The site on this flavodoxin-like domain-containing protein from a Bacillota bacterium poses a mixed chemical problem: a binder must pair with a strand backbone, cover aromatic and aliphatic side chains, and accommodate charges of both signs. The binder here is an 82-residue miniprotein. All structures and outcomes, whether gains, losses or no change, are computational predictions rather than measurements.

Target sequence: MRALILYSSTGKLDELVKGLESGLRSVGYDVQLMEAAAALSTPAVSAGRYDLICVGSPAEGLFGGSIAADVNAAIKHFSRLQGRPCAAFVKARLIGSSRSLRTLMEAMESQGAWVQDFAAVGTPADAYRLGRRLQSVQQL

Starting binder sequence: DDDRPVVVDLTRYKDDDGVPIYRIDIYVYRISGGRPRLIQEKRAFHQPADDSDLTDDDLAIIRAHLARNGYPNAEIRRYEEQ

Predicted complex (target, then binder):
Amino acid sequence: MRALILYSSTGKLDELVKGLESGLRSVGYDVQLMEAAAALSTPAVSAGRYDLICVGSPAEGLFGGSIAADVNAAIKHFSRLQGRPCAAFVKARLIGSSRSLRTLMEAMESQGAWVQDFAAVGTPADAYRLGRRLQSVQQL
Amino acid sequence: DDDRPVVVDLTRYKDDDGVPIYRIDIYVYRISGGRPRLIQEKRAFHQPADDSDLTDDDLAIIRAHLARNGYPNAEIRRYEEQ
């Protein structure tokens, strides 16, 4: 089982992404990490190489509700997202995490992705938990 | 579609660490000869940021998710697991 973690190059997500990677590996995924900037620099990126794609953004906007522009663009840059099992996560903050999570899911779903898990994560432990929960995708 | 009722079971449970998780079970039926037949079953999960109970914002996320995936008029039934 191959998983991709696609995440914003902004918003200081590295510790959350490490937690998520650790959780996914603990349930048997081979994990590739890809910053949004790297995805945008690559002429052809395909979701078809992965059994699961996890997409992460900071929550942006004064009261939340926005996602990072780089990950939003990277989602549109990927081919073969239609019907692809995905997870959405935002870095939790005091206000607006839920609104930003909804915006992230909308961006992914507009490309046809099946967002099977969606979470606001505040700590690496939260992200690890998400990674372990995604074992259910393997069982389907 | 009037001949494809959709029922959603929204179940709150706690994971091994005591964190509340919402499991979203989507059941799609076809009415044939007056009898419902299950034709599709999907499952999703939601972990809210900071809440022990489902908020209006969380429900809005779940309803938007259902609508974007083709289930805008789903009947949601709520449960809590021990």

Initially, the binder's third strand pairs with the backbone of target Gln116, Phe118 and Ala120. Its first helix lies across target Met105 and Phe118 and reaches Glu109, while binder Asp15 and Asp17 form salt bridges with target Arg129. Residues numbered above 82 always belong to the target, and all mutations are in the binder. Each variant is built on and compared with the parent sequence, the best design so far.

I61F/R68W, both in the first helix, ranks far worse. Ile61 packs against target Ser98, Met105 and Phe118; phenylalanine trades Ser98 for Arg102, and binder Ile62 loses Phe118, suggesting that the ring crowds this patch. Trp68 replaces arginine's salt bridge to Glu109 with a hydrogen bond to that residue's backbone.

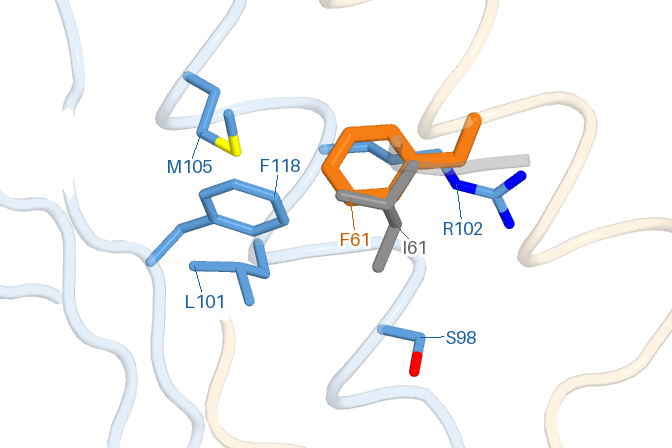
I61F, with the old side chain in gray, the new one in orange, and target residues including Ser98, Met105 and Phe118 in blue. The close-ups each come from a single predicted structure, whose polar contacts are dashed; the text goes by what most predictions agree on, which may be fewer bonds.

With I24W/R68F, computed binding goes down sharply. In the parent sequence, second-strand Ile24 touches target Phe118, and Arg68 lies against Glu106 and Glu109. The variant cannot be placed reliably, so bulk at either position is only a possible cause.

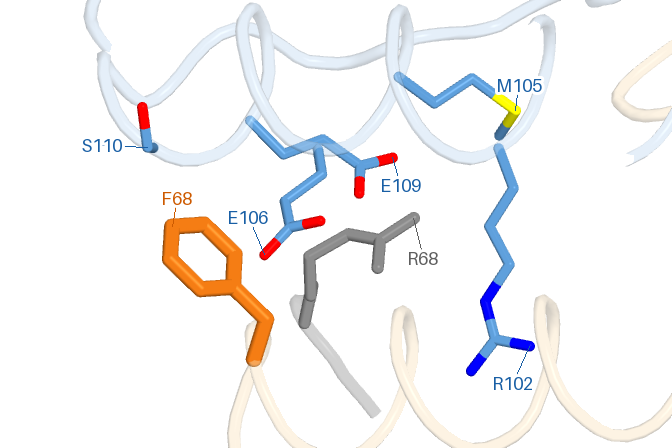
R68F overlaid on the earlier pose, near target Arg102, Glu106 and Glu109.

F45Y/H65E is predicted to be severely damaging. Phe45 belongs to the pairing strand, while helical His65 contacts target Met105, Trp114, Val115 and Phe118 and hydrogen-bonds to Glu109. No dependable complex emerges, but a carboxylate at 65 would plausibly repel Glu109 and suit the nonpolar surroundings poorly.

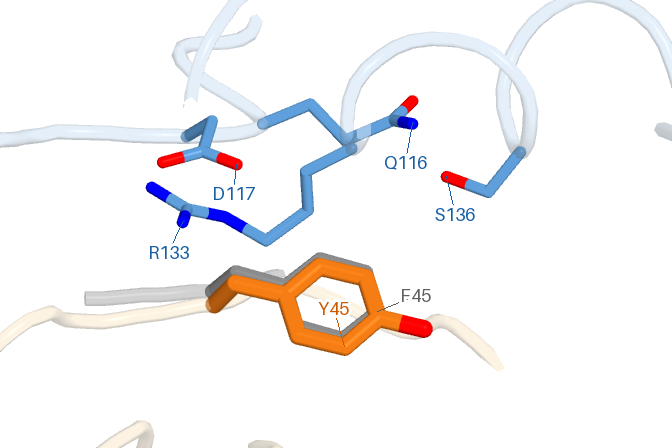
F45Y overlaid on the earlier pose, near target Gln116, Asp117 and Arg133.

I21S/R68Q ranks much worse. Second-strand Ile21 rests on target Arg133, which the small serine only grazes, and Gln68 touches Glu109 without a salt bridge. Binder Asp17 also loses Arg129, and Gln47 loses its backbone bond to Phe118, suggesting that Ile21 may support this end of the interface.

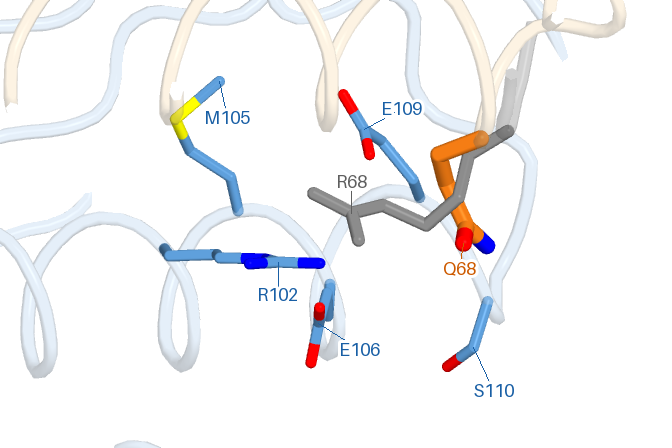
R68Q with target Arg102, Glu106 and Glu109.

Computed binding goes down with A44L/A49S. On the pairing strand, leucine reaches the same target Trp114 and Gln116 as alanine, but binder His65 loses Trp114, possibly through crowding. Loop position 49 stays marginal as either alanine or serine.

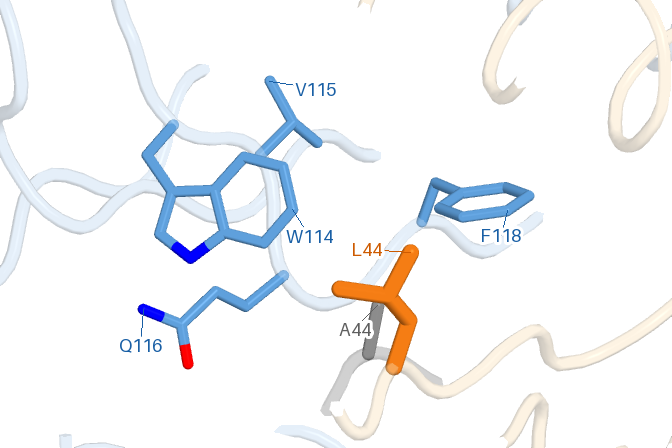
A44L with target Trp114, Val115 and Gln116.

K42R/I61V ranks better and becomes the parent sequence. Third-strand Arg42 packs on target Trp114 as lysine does, and Val61 retains Ser98, Met105 and Phe118. Binder Asp58 gains a hydrogen bond to Ser98, and Arg68 reaches Met105. The smaller valine may let the helix settle closer, although the two mutations' contributions cannot be separated.

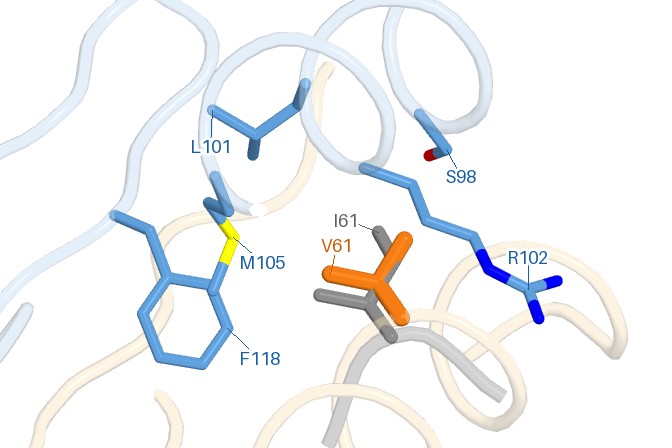
I61V with target Ser98, Met105 and Phe118.

D15Y/P48Y is predicted to be highly damaging, and its binding mode is unresolved. It removes the charge that pairs first-strand Asp15 with target Arg129 and replaces a loop proline that only brushes Ala120. Lost charge pairing or altered loop shape could be responsible.

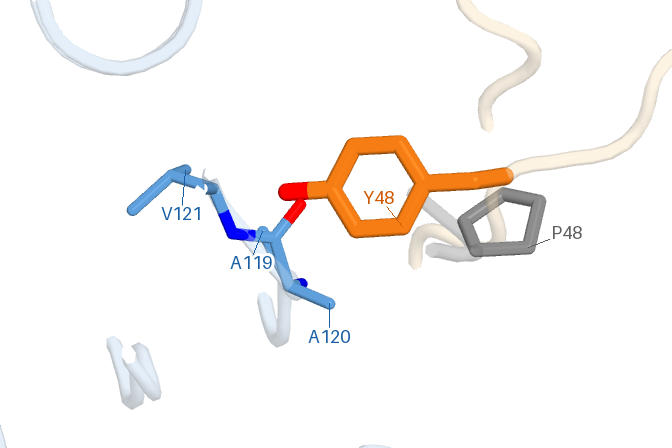
P48Y overlaid on the earlier pose, near target Ala119, Ala120 and Val121.

For D15F/Q47N, computed binding goes down steeply, again without a trustworthy structure. Besides removing the Asp15 charge, it shortens Gln47, which pairs with the backbone of target Phe118 and Ala120 and hydrogen-bonds to Arg133. Asparagine may be too short for that bond and generally favors strands less.

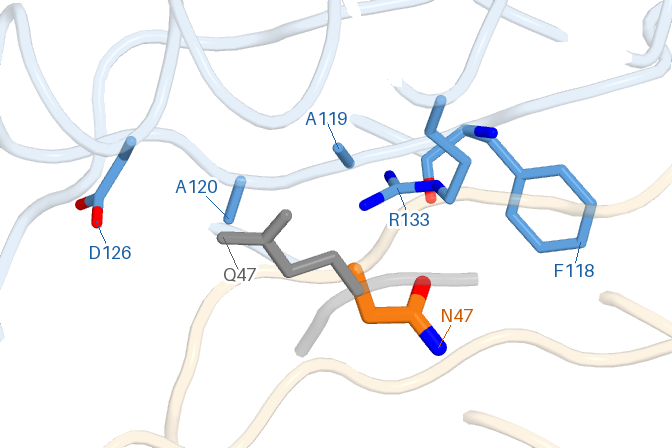
Q47N overlaid on the earlier pose, near target Phe118, Ala120 and Arg133.

R68H/N69L ranks far below the parent sequence. Arg68 at this stage forms salt bridges with target Glu106 and Glu109, whereas histidine only packs on Glu109. Leucine cannot reproduce Asn69's hydrogen bond to Glu109 and also leaves Trp114. Binder Asp57 gains Arg99, but Ala44 and His65 lose Trp114 and Val61 loses Met105, consistent with a loosened helix.

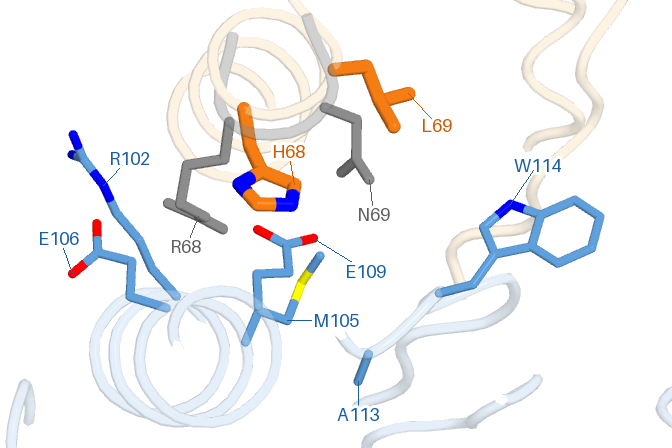
R68H/N69L with target Glu106, Glu109 and Trp114.

D58E/R68Y is predicted to be damaging. In the first helix, Glu58 preserves aspartate's hydrogen bond to target Ser98. Tyr68 lies against Glu106 and Glu109 without salt bridges, and both it and binder Val61 are out of contact with Met105. Poorer helix packing may contribute.

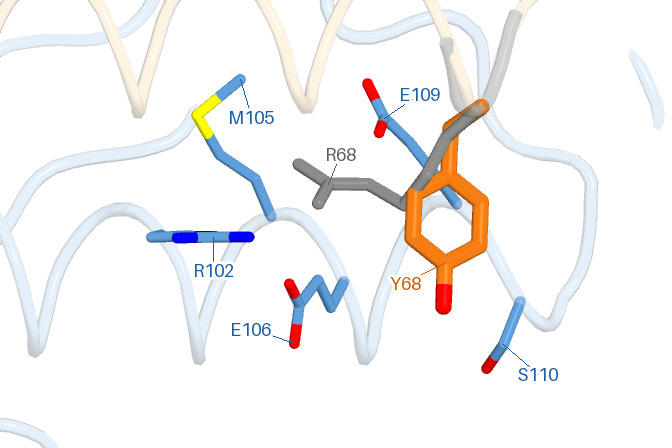
R68Y with target Met105, Glu106 and Glu109.

R42P/H65N ranks far worse and yields no credible binding geometry. Proline removes a backbone hydrogen-bond donor from the third strand, along with the arginine that covers target Trp114. Asparagine probably cannot fill the space that His65 occupies among Met105, Trp114 and Phe118.

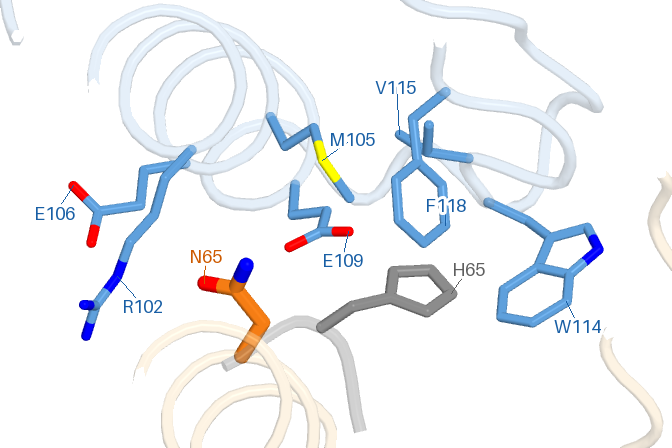
H65N overlaid on the earlier pose, near target Met105, Glu109, Trp114 and Phe118.

Computed binding also goes down sharply with I21P/F45D, whose placement is uncertain. Both original residues pack on target Arg133. Proline may distort the second strand, and aspartate, a poor strand former, may upset the pairing of position 45 with Gln116 and Phe118.

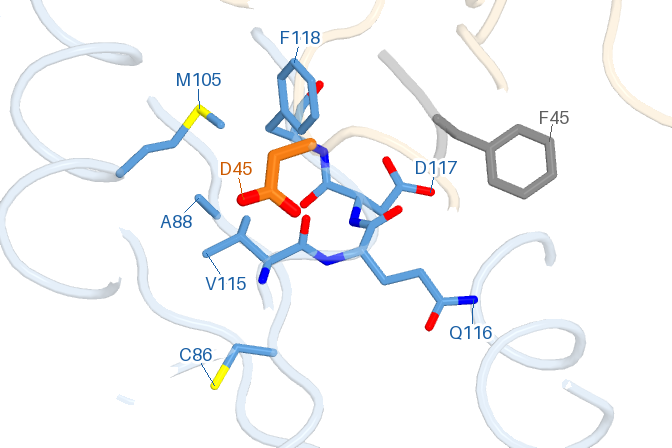
F45D overlaid on the earlier pose, near target Gln116, Asp117 and Phe118.

I24L/R68L is predicted to be tolerated, ranking about level with the parent sequence, which is retained. Leu24 lacks isoleucine's steady contact with target Phe118, and binder His65 loses Val115. Leu68 packs on Glu106 and Glu109 with no charge to offer. The Arg68 salt bridges therefore appear dispensable here, and cannot alone explain the earlier losses.

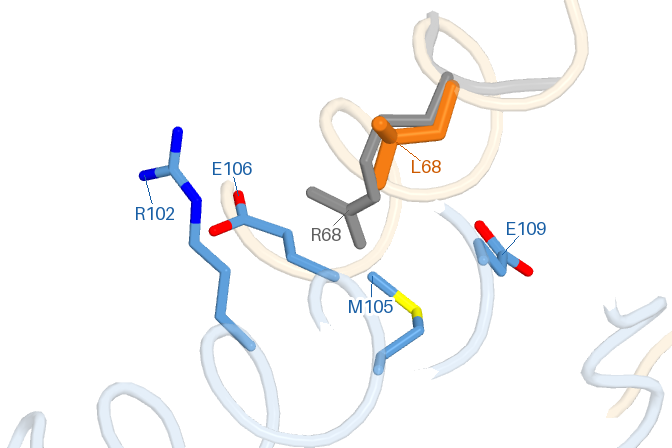
R68L with target Met105, Glu106 and Glu109.

H65F/R68A is predicted to be strongly damaging. Phe65 keeps target Met105 and Phe118, but loses Trp114 and histidine's hydrogen bonds to Glu109 and the Val115 backbone. Ala68 touches only Glu109. Binder Asp15, Ala44 and Val61 lose Arg129, Trp114 and Met105, respectively. Position 65 may need a ring that can also hydrogen-bond.

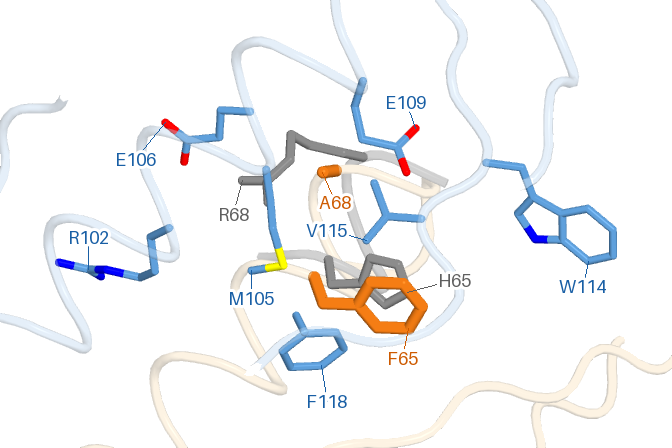
H65F/R68A with target Met105, Glu109, Trp114 and Phe118.

P48N/D57H ranks much worse, and the binder shifts on the target. Pro48 only skims target Ala120, and helical Asp57 skims Ser98 and Arg99; neither replacement holds a contact. Binder Gln47, Asp58 and Val61 lose Ala119, Ser98 and Met105, respectively. The faint original contacts do not explain so large an effect, although proline may set the loop's shape.

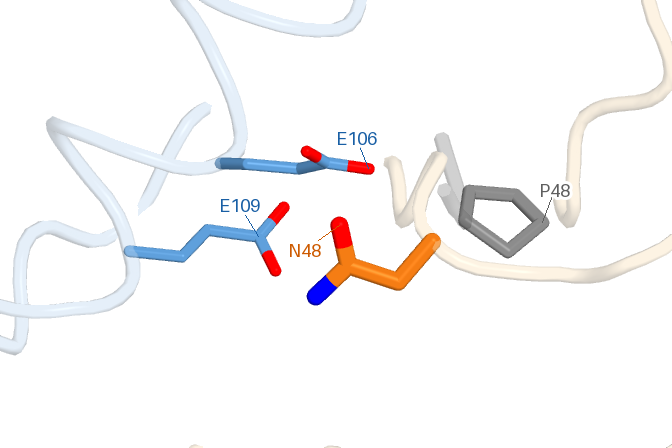
P48N with target Glu106 and Glu109, with the old binder overlaid on the new pose.

With F45H/H46F, computed binding goes up, and this variant becomes the parent sequence. His45 keeps the backbone pairing with target Gln116 and Phe118 but no longer packs on Arg133. Phe46 gives up histidine's hydrogen bond to the Phe118 backbone, keeps the packing there and adds Leu101. Binder Arg42 gains Leu140 and Asp57 gains Arg99, while Ile62 leaves Phe118 and Arg68 leaves Met105. Better nonpolar coverage by Phe46 is a plausible explanation, though neither mutation is tested alone.

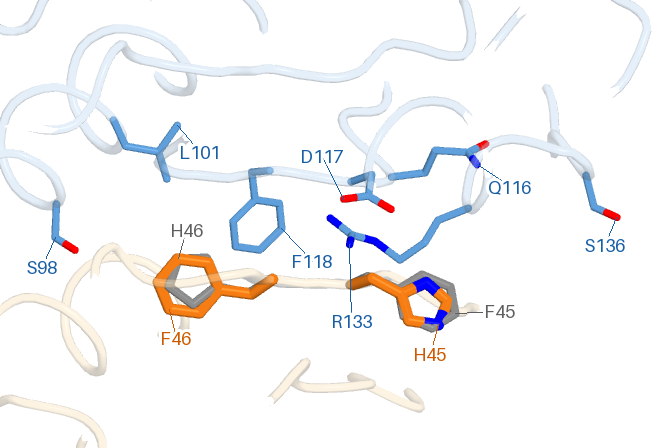
F45H/H46F with target Leu101, Gln116, Phe118 and Arg133.

A44I/D58E ranks worse. Isoleucine adds bulk against target Trp114 and Gln116 without finding a new partner, and Glu58 loses the hydrogen bond to Ser98. Binder Asn69 also loses its bond to Glu109. New packing of binder Gln47 on Arg133 and Ile62 on Phe118 apparently does not compensate.

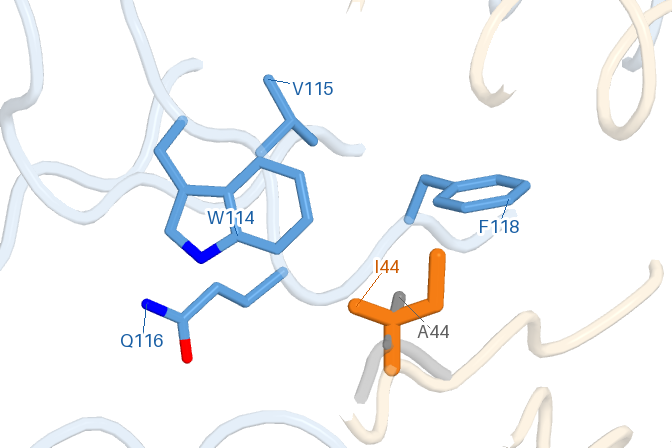
A44I with target Trp114, Gln116 and Phe118.

D15L/A64M is predicted to be damaging. In the helix, Met64 extends alanine's contact with target Arg102 to Met105 and Glu106, while binder Val61 gains Arg102 and Arg68 forms a salt bridge with Glu106. Leu15, however, only packs on Arg129. Losing that charge pair may outweigh the additions, consistent with the other Asp15 variants.

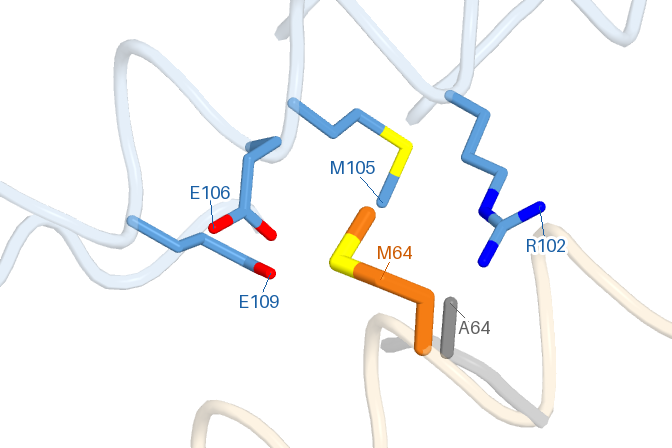
A64M with target Arg102, Met105 and Glu106.

The best design carries K42R/F45H/H46F/I61V. It ranks far better than the starting binder, and its interface is predicted with confidence.

Final binder sequence: DDDRPVVVDLTRYKDDDGVPIYRIDIYVYRISGGRPRLIQERRAHFQPADDSDLTDDDLAVIRAHLARNGYPNAEIRRYEEQ

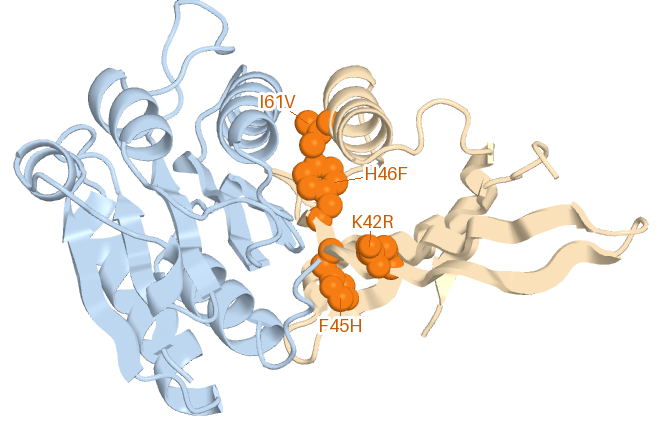
The final complex, with the target in pale blue, the binder in pale orange and side chains that differ from the start as orange spheres.

For this target, the predictions favor a binder strand whose positions 45 and 47 pair with the backbone of target Gln116, Phe118 and Ala120, with glutamine at 47 reaching Arg133. They favor nonpolar coverage of target Leu101, Met105 and Phe118 by an aromatic residue at 46 and a compact aliphatic one at 61. Binder His65 combines packing with a hydrogen bond to target Glu109, supported by Asn69, while a long side chain at 42 and a small one at 44 sit against Trp114. At the margins, the favored pattern places aspartates at 15 and 17 opposite target Arg129, at 57 opposite Arg99 and at 58 beside Ser98, with Ile21 against Arg133. Position 68 accepts arginine or leucine, so packing may matter more there than charge.

The predictions disfavor strand prolines, extra bulk at 44 or 61, aromatic residues at 68, glutamate at 58, and the tested replacements of Asp15, Pro48 and His65. Because every variant carries paired mutations, each single-position preference remains an inference.